Minibinder variants against a Legionella anti-anti-sigma-B factor

The target was the putative anti-sigma-B factor antagonist (anti-anti-sigma-B factor) from Legionella.

Target sequence: MTTIKFKPETNLTFKTVVTVRNQLYQAMAESPAEKFCLDLSAVNHCDSAGLALIIEARKLCKQKNKIFDVVGISPETQSLAEFCGVKSLLQFA

Starting binder sequence: SEEEDVKELKQLLKLILGFVEAFGEKSKEEVKKMLEKLGKKFKNSKKARKILEKVLHTFVYGSLEEFKKLVKEIIND

Backbone model:
């Protein structure tokens, strides 16, 4: 099983999310890998725009029949997902 | 440019649409905050600001279904 590992080195916020989204789409398009891993361990701050990108990435993987995994979710991001009532979203690894 | 701003806005609105589709009515307060932040981001872009004013008005005074319909029209245009 091959895995694309995408590790953004910037915050995931309204200011950065479109740039990161474009990079994510490029990474996914460049590889036939069966699994996509979104590594958030270098992300210091993630707001609701960043959470929306995680949701879109999961949806895109489902459409392309790839296994989606997300790692390195900060306590801040997890709290935001729980506040919005969709903790199960973070379990689509 | 204003055309680049509109393109960027459409990408952000697509992300917000996905957020609304995932979280439904529970997301309304957070979505309002997102739309207000977009207003600040594009305050100097006349075309983007005009789009956002219509989107926010529909979000506040209309239903979530009306909001989703409007946003889909904007991003597909």
């Amino acid at each position: 099983m091959t895995t694309i590992k995408f590790k953004p080195e910037t915050n995931l916020t309204f200011k950065t999310v479109v740039t990161v989204r474009n990079q994510l789409y490029q990474a996914m398009a460049e590889s036939p890998a069966e699994k996509f891993c979104l590594d958030l361990s270098a992300v210091n701050h993630c707001d609701s725009a960043g959470l929306a990108l995680i949701i879109e990435a999961r949806k895109l993987c489902k459409q392309k029949n790839k296994i989606f995994d997300v790692v390195g979710i900060s306590p801040e991001t997890q709290s935001l997902a729980e506040f919005c009532g969709v903790k199960s979203l973070l379990q689509f690894a | 440019s204003e055309e680049e701003d509109v393109k960027e806005l459409k990408q952000l609105l697509k992300l917000i649409l996905g957020f609304v589709e995932a979280f439904g009515e529970k997301s309304k307060e957070e979505v309002k905050k997102m739309l207000e932040k977009l207003g600040k981001k594009f305050k100097n872009s006349k075309k983007a600001r005009k789009i956002l004013e219509k989107v926010l008005h529909t979000f506040v005074y209309g239903s979530l279904e009306e909001f989703k319909k409007l946003v889909k029209e904007i991003i597909n245009d």

All structures and binding effects described here were computed, and none was measured.

The first variant, Gln11Glu in binder helix 1, was a poorer predicted binder than the start. It replaced a neutral amide with a negative charge, but neither design could be placed reliably on the target, so no contact explained the loss. The start remained the working design.

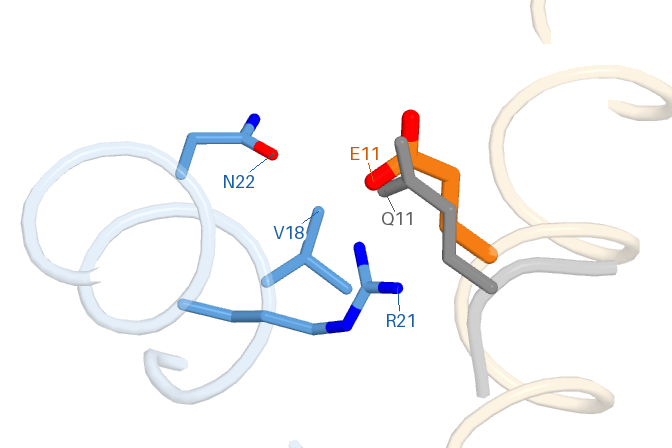
Gln11Glu beside target Val18, Arg21 and Asn22, with the old side chain in gray, the new one in orange and target residues in blue. In every panel, a dashed line is a polar contact in that particular model; a bond that most other predictions lack is treated as absent in the text.

Lys41Met, in helix 2, gave a predicted gain and was kept. The binder now took a defined position, with Met41 grazing target Phe14. An uncharged side chain may have suited that aromatic ring better, though so light a contact hardly explained the whole gain.

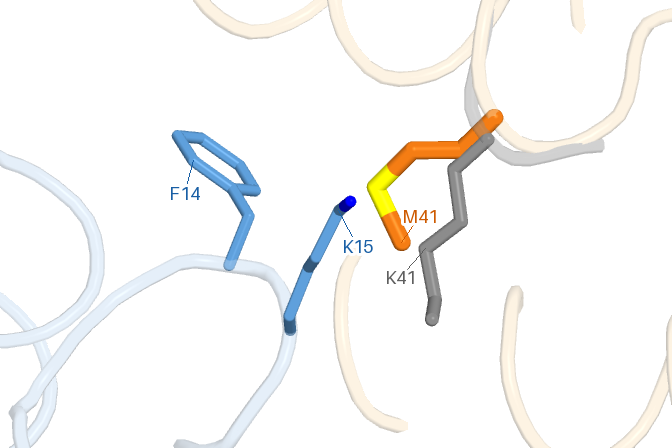
Lys41Met with target Phe14 and Lys15.

With Phe19Tyr + Glu30Ala, predicted affinity fell sharply, and the pair was dropped. Binder Phe19, in helix 1, had rested against target Leu51 and Ala52, while binder Glu30, in helix 2, had touched and hydrogen-bonded to target Ser48. The variant had no dependable binding mode. Adding a hydroxyl at a nonpolar patch or removing the hydrogen bond could each have been responsible.

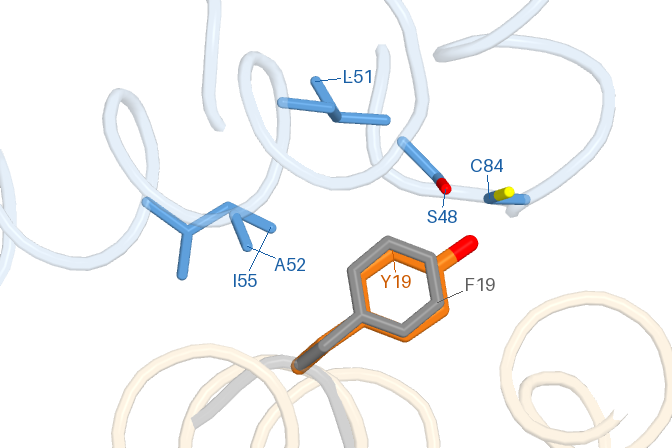
Phe19Tyr laid onto the earlier design's pose, with target Ser48, Leu51, Ala52, Ile55 and Cys84.

Leu38Ile left predicted affinity about level and was not adopted. Both isomers lay against target Phe14 from helix 2, suggesting that this hydrophobic contact tolerated either branching pattern.

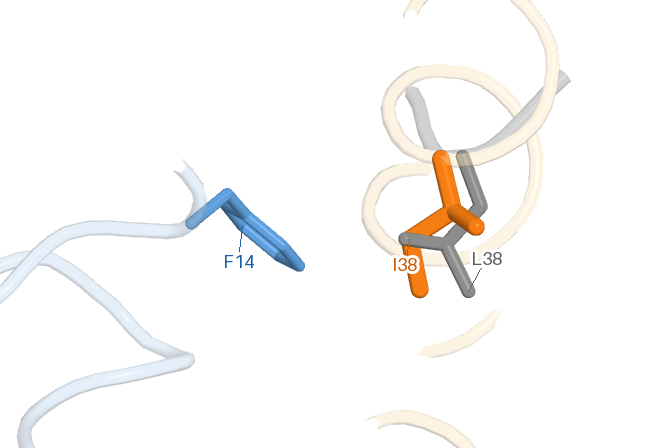
Leu38Ile beside target Phe14.

Glu30Asp brought a large predicted loss, so Glu30 stayed. Where glutamate had hydrogen-bonded to target Ser48, aspartate left the binder's placement uncertain. It has the same charge but is one methylene shorter, so reach probably mattered here.

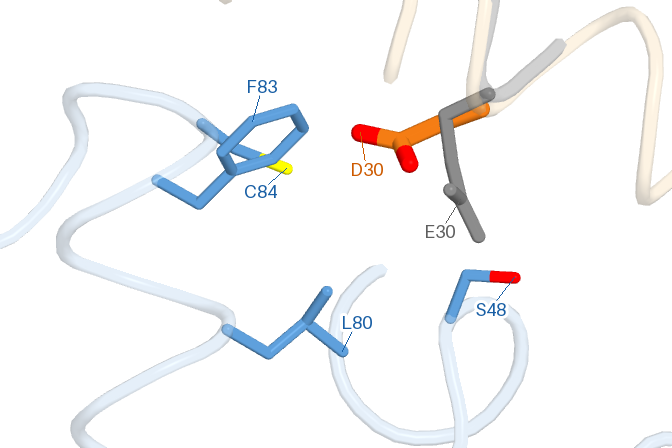
Glu30Asp laid onto the earlier design's pose, with target Ser48, Leu80, Phe83 and Cys84.

Met41Tyr was a poorer predicted binder and was set aside. Methionine's light touch on target Phe14 gave way to a poorly defined complex. Aromatic rings can pair well, but a rigid phenol may have fitted this spot badly.

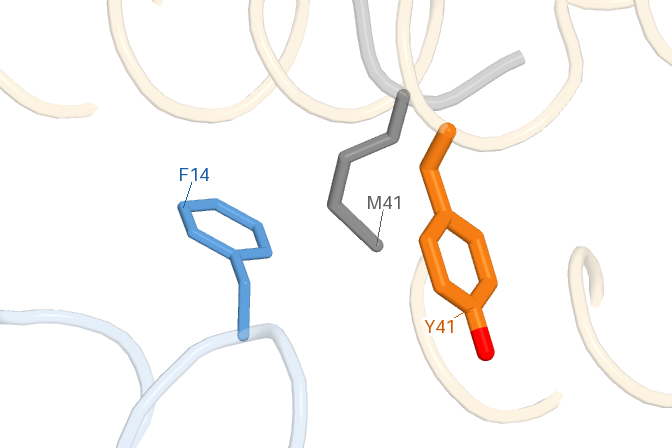
Met41Tyr beside target Phe14.

Phe19Tyr alone produced a large predicted loss and was discarded. The binder, previously seated with Phe19 on target Leu51 and Ala52, no longer docked convincingly. The added hydroxyl was therefore enough to do harm, perhaps through crowding or burial without a polar partner. The separate effect of Glu30Ala remained unknown.

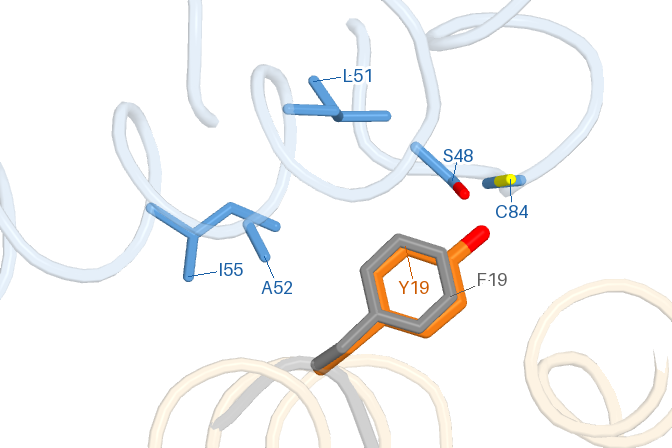
Phe19Tyr alone, overlaid on the earlier design's pose near target Ser48, Leu51, Ala52, Ile55 and Cys84.

Phe23Met + Lys72Glu gave a large predicted gain and became the working design. In helix 1, binder Phe23 had contacted target Leu51, Ile55, Cys84 and Val86, whereas Met23 kept only Cys84 and Val86. Binder position 72, in helix 4, had no persistent target contact with either charge. Flexible methionine may have let the helix settle better despite touching less, but neither mutation was tested alone, so neither could be credited.

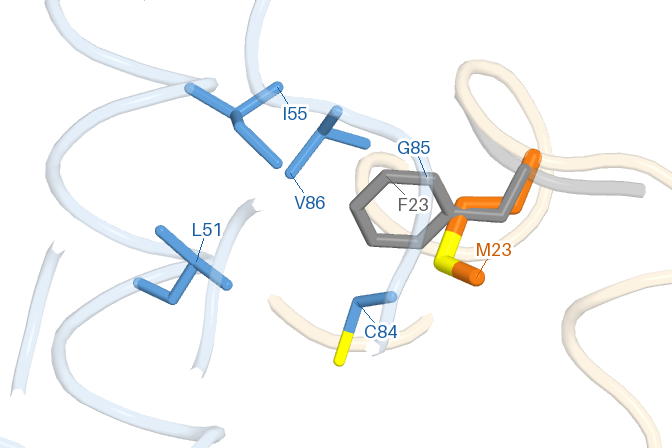
Phe23Met with target Leu51, Ile55, Cys84, Gly85 and Val86.

After Met41Leu, predicted affinity fell steeply, and methionine was retained. In the working design Met41 by now packed against target Phe14, which leucine only brushed. Hydrophobicity alone seemed insufficient, and the branched, shorter chain may have lacked the shape to meet the ring.

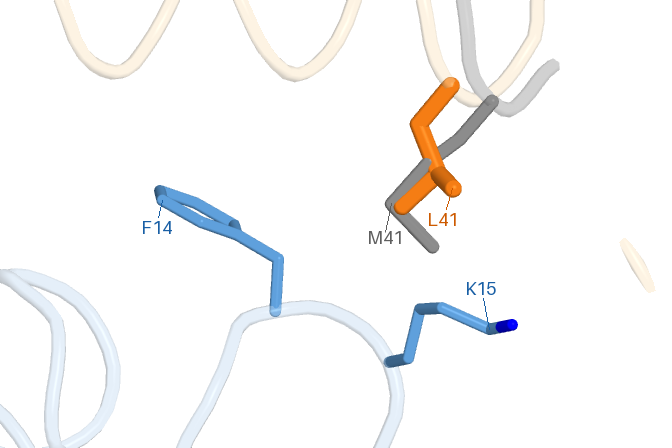
Met41Leu with target Phe14 and Lys15.

Leu15Glu + Met23Arg made a far poorer predicted binder and was rejected. Binder Leu15, in helix 1, had nestled among target Val17, Arg21, Ala52, Leu53 and Glu56, and binder Met23 had lain on target Cys84 and Val86. No reliable arrangement remained. Burying charges at these packing sites was a likely cost, although the two effects could not be separated.

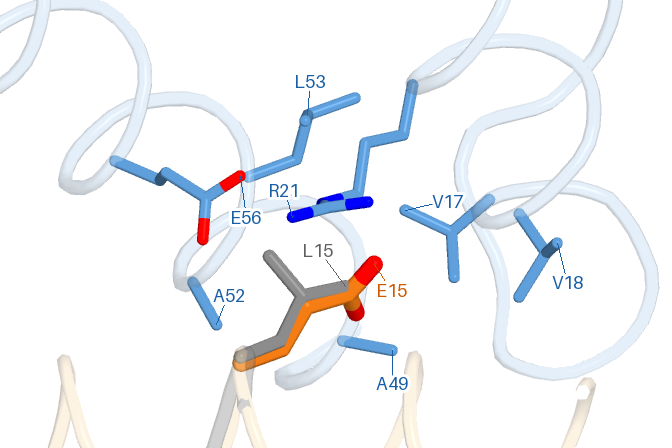
Leu15Glu laid onto the earlier design's pose, with target Val17, Val18, Arg21, Ala49, Ala52, Leu53 and Glu56.

Met41Lys, a return to the starting residue, was a predicted loss and was not kept. The contact with target Phe14 disappeared, and lysine found no lasting partner. This supported a preference for a long, unbranched, nonpolar side chain, but the contacts did not explain why lysine cost less than leucine.

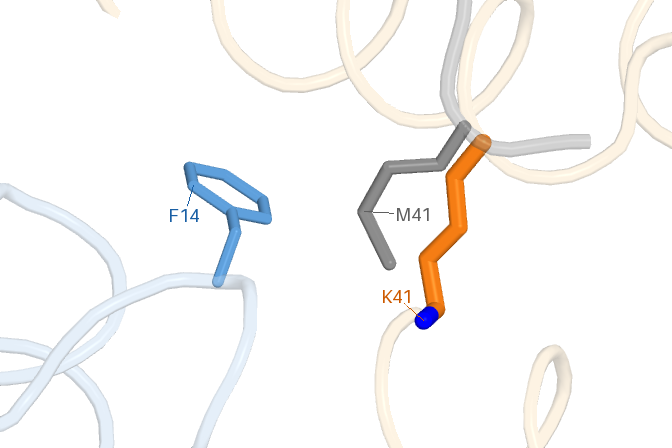
Met41Lys beside target Phe14.

With Phe19Leu, predicted affinity rose, and the mutation was carried forward. Binder Phe19 had been touching target Leu51, Ala52, Ile55 and Cys84, while leucine reached only Leu51 and Ala52. Binder Met23 also lost target Val86. The shrinking contacts did not account for the gain, though a smaller hydrophobe may have sat more comfortably against the target helix, in keeping with the tyrosine result.

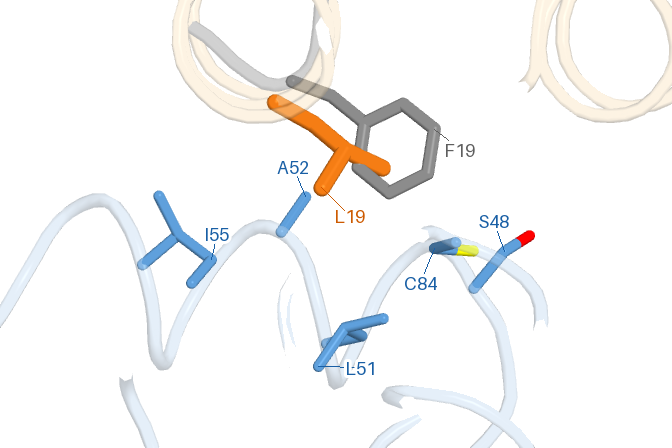
Phe19Leu with target Ser48, Leu51, Ala52, Ile55 and Cys84.

Val20Ala was a better predicted binder and became the working design. Neither residue consistently met the target, so contacts offered no explanation. Alanine favors helices more than beta-branched valine does and may have steadied binder helix 1.

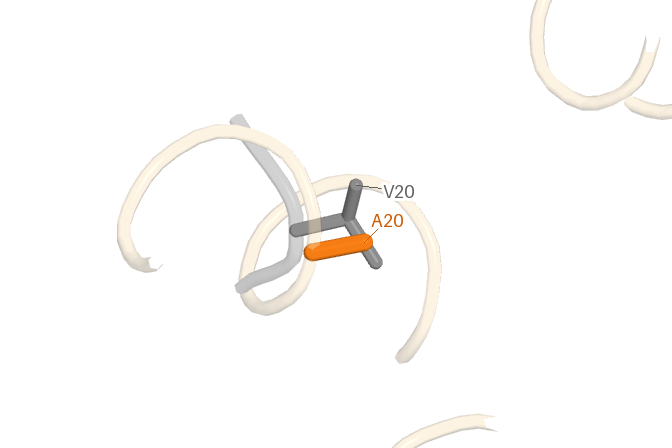
Val20Ala, with no target residue close enough to be drawn.

Gln11Trp led to a large predicted loss, leaving Gln11 in place. Glutamine had leaned on target Val18 and hydrogen-bonded to target Arg21. Tryptophan spread over target Val17, Val18, Arg21 and Leu53 and hydrogen-bonded to target Tyr25 instead. Elsewhere, binder Lys14 traded its nearness to the like-charged target Arg21 for a salt bridge with target Glu56, and binder Ala22 and Glu30 gained packing against target Ile55 and Ser48, respectively. However, binder Leu15 lost target Arg21, and the salt bridge from binder Glu21 to target Lys59 broke. The bulky indole may have shifted the interface at a cost that the new contacts did not repay.

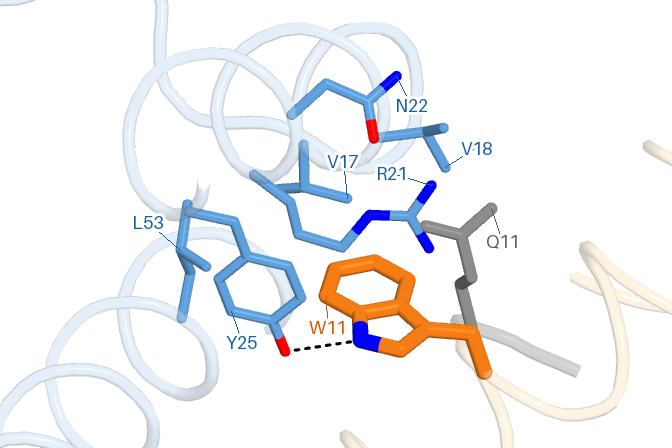
Gln11Trp with target Val17, Val18, Arg21, Asn22, Tyr25 and Leu53.

Glu8Ala made little difference to predicted affinity, and the working design stood. In helix 1, glutamate had rested on target Val18, which alanine scarcely reached, so that contact appeared to contribute little.

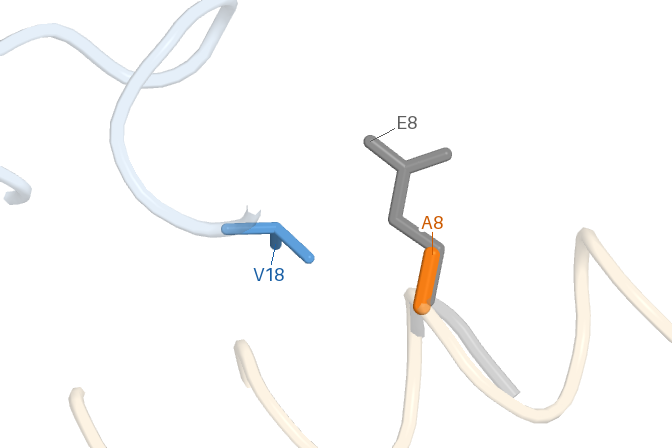
Glu8Ala beside target Val18.

For Leu19Gly + Lys26Gln, predicted affinity fell sharply, and neither mutation was kept. Binder Leu19 had covered target Leu51 and Ala52, while binder Lys26, in helix 2, had only skimmed target Gly85. The variant could not be positioned with confidence. Glycine removes the packing side chain and tends to weaken helices, making it the likelier cause, but it was not tested alone.

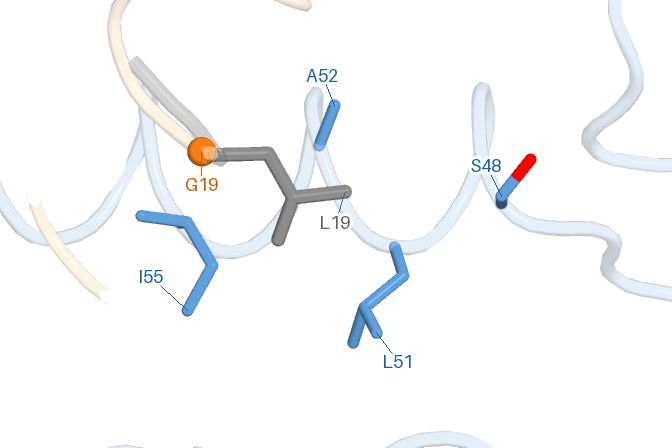
Leu19Gly laid onto the earlier design's pose, with target Ser48, Leu51, Ala52 and Ile55.

The best design overall carried Phe19Leu + Val20Ala + Phe23Met + Lys41Met + Lys72Glu. It was a far better predicted binder than the start, with a confidently modelled interface.

Final binder sequence: SEEEDVKELKQLLKLILGLAEAMGEKSKEEVKKMLEKLGKMFKNSKKARKILEKVLHTFVYGSLEEFKKLVEEIIND

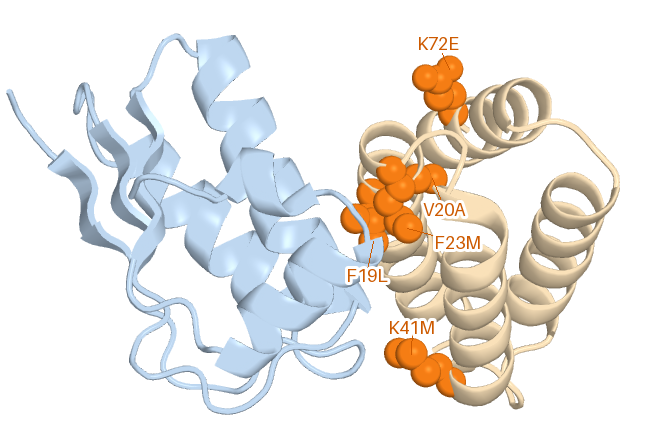
The final complex, with the target in pale blue, the binder in pale orange and side chains that differ from the start as orange spheres.

The predictions favored a largely hydrophobic face built from two binder helices. On helix 1, Leu15 sat among target Val17, Arg21, Ala52, Leu53 and Glu56, a medium-sized Leu19 met target Leu51 and Ala52, and a flexible Met23 met target Cys84. Alanine was preferred to valine at the noncontacting binder position 20. On helix 2, Met34, Lys37, Leu38 and Met41 gathered around target Phe14, with isoleucine tolerated at 38 and methionine the best residue tried at 41. Polar links joined binder Gln11 to target Arg21, binder Glu21 to target Lys59, and binder Glu30 to target Ser48.

In the binder, the predictions disfavored glutamate or tryptophan at 11, tyrosine at 19, a shorter acid at 30, and leucine, tyrosine or lysine at 41. Charges at 15 and 23 and glycine at 19 also looked worth avoiding, though only from paired mutations. Overall, they favored side chains of suitable size, shape and reach over those that simply touched more of the target.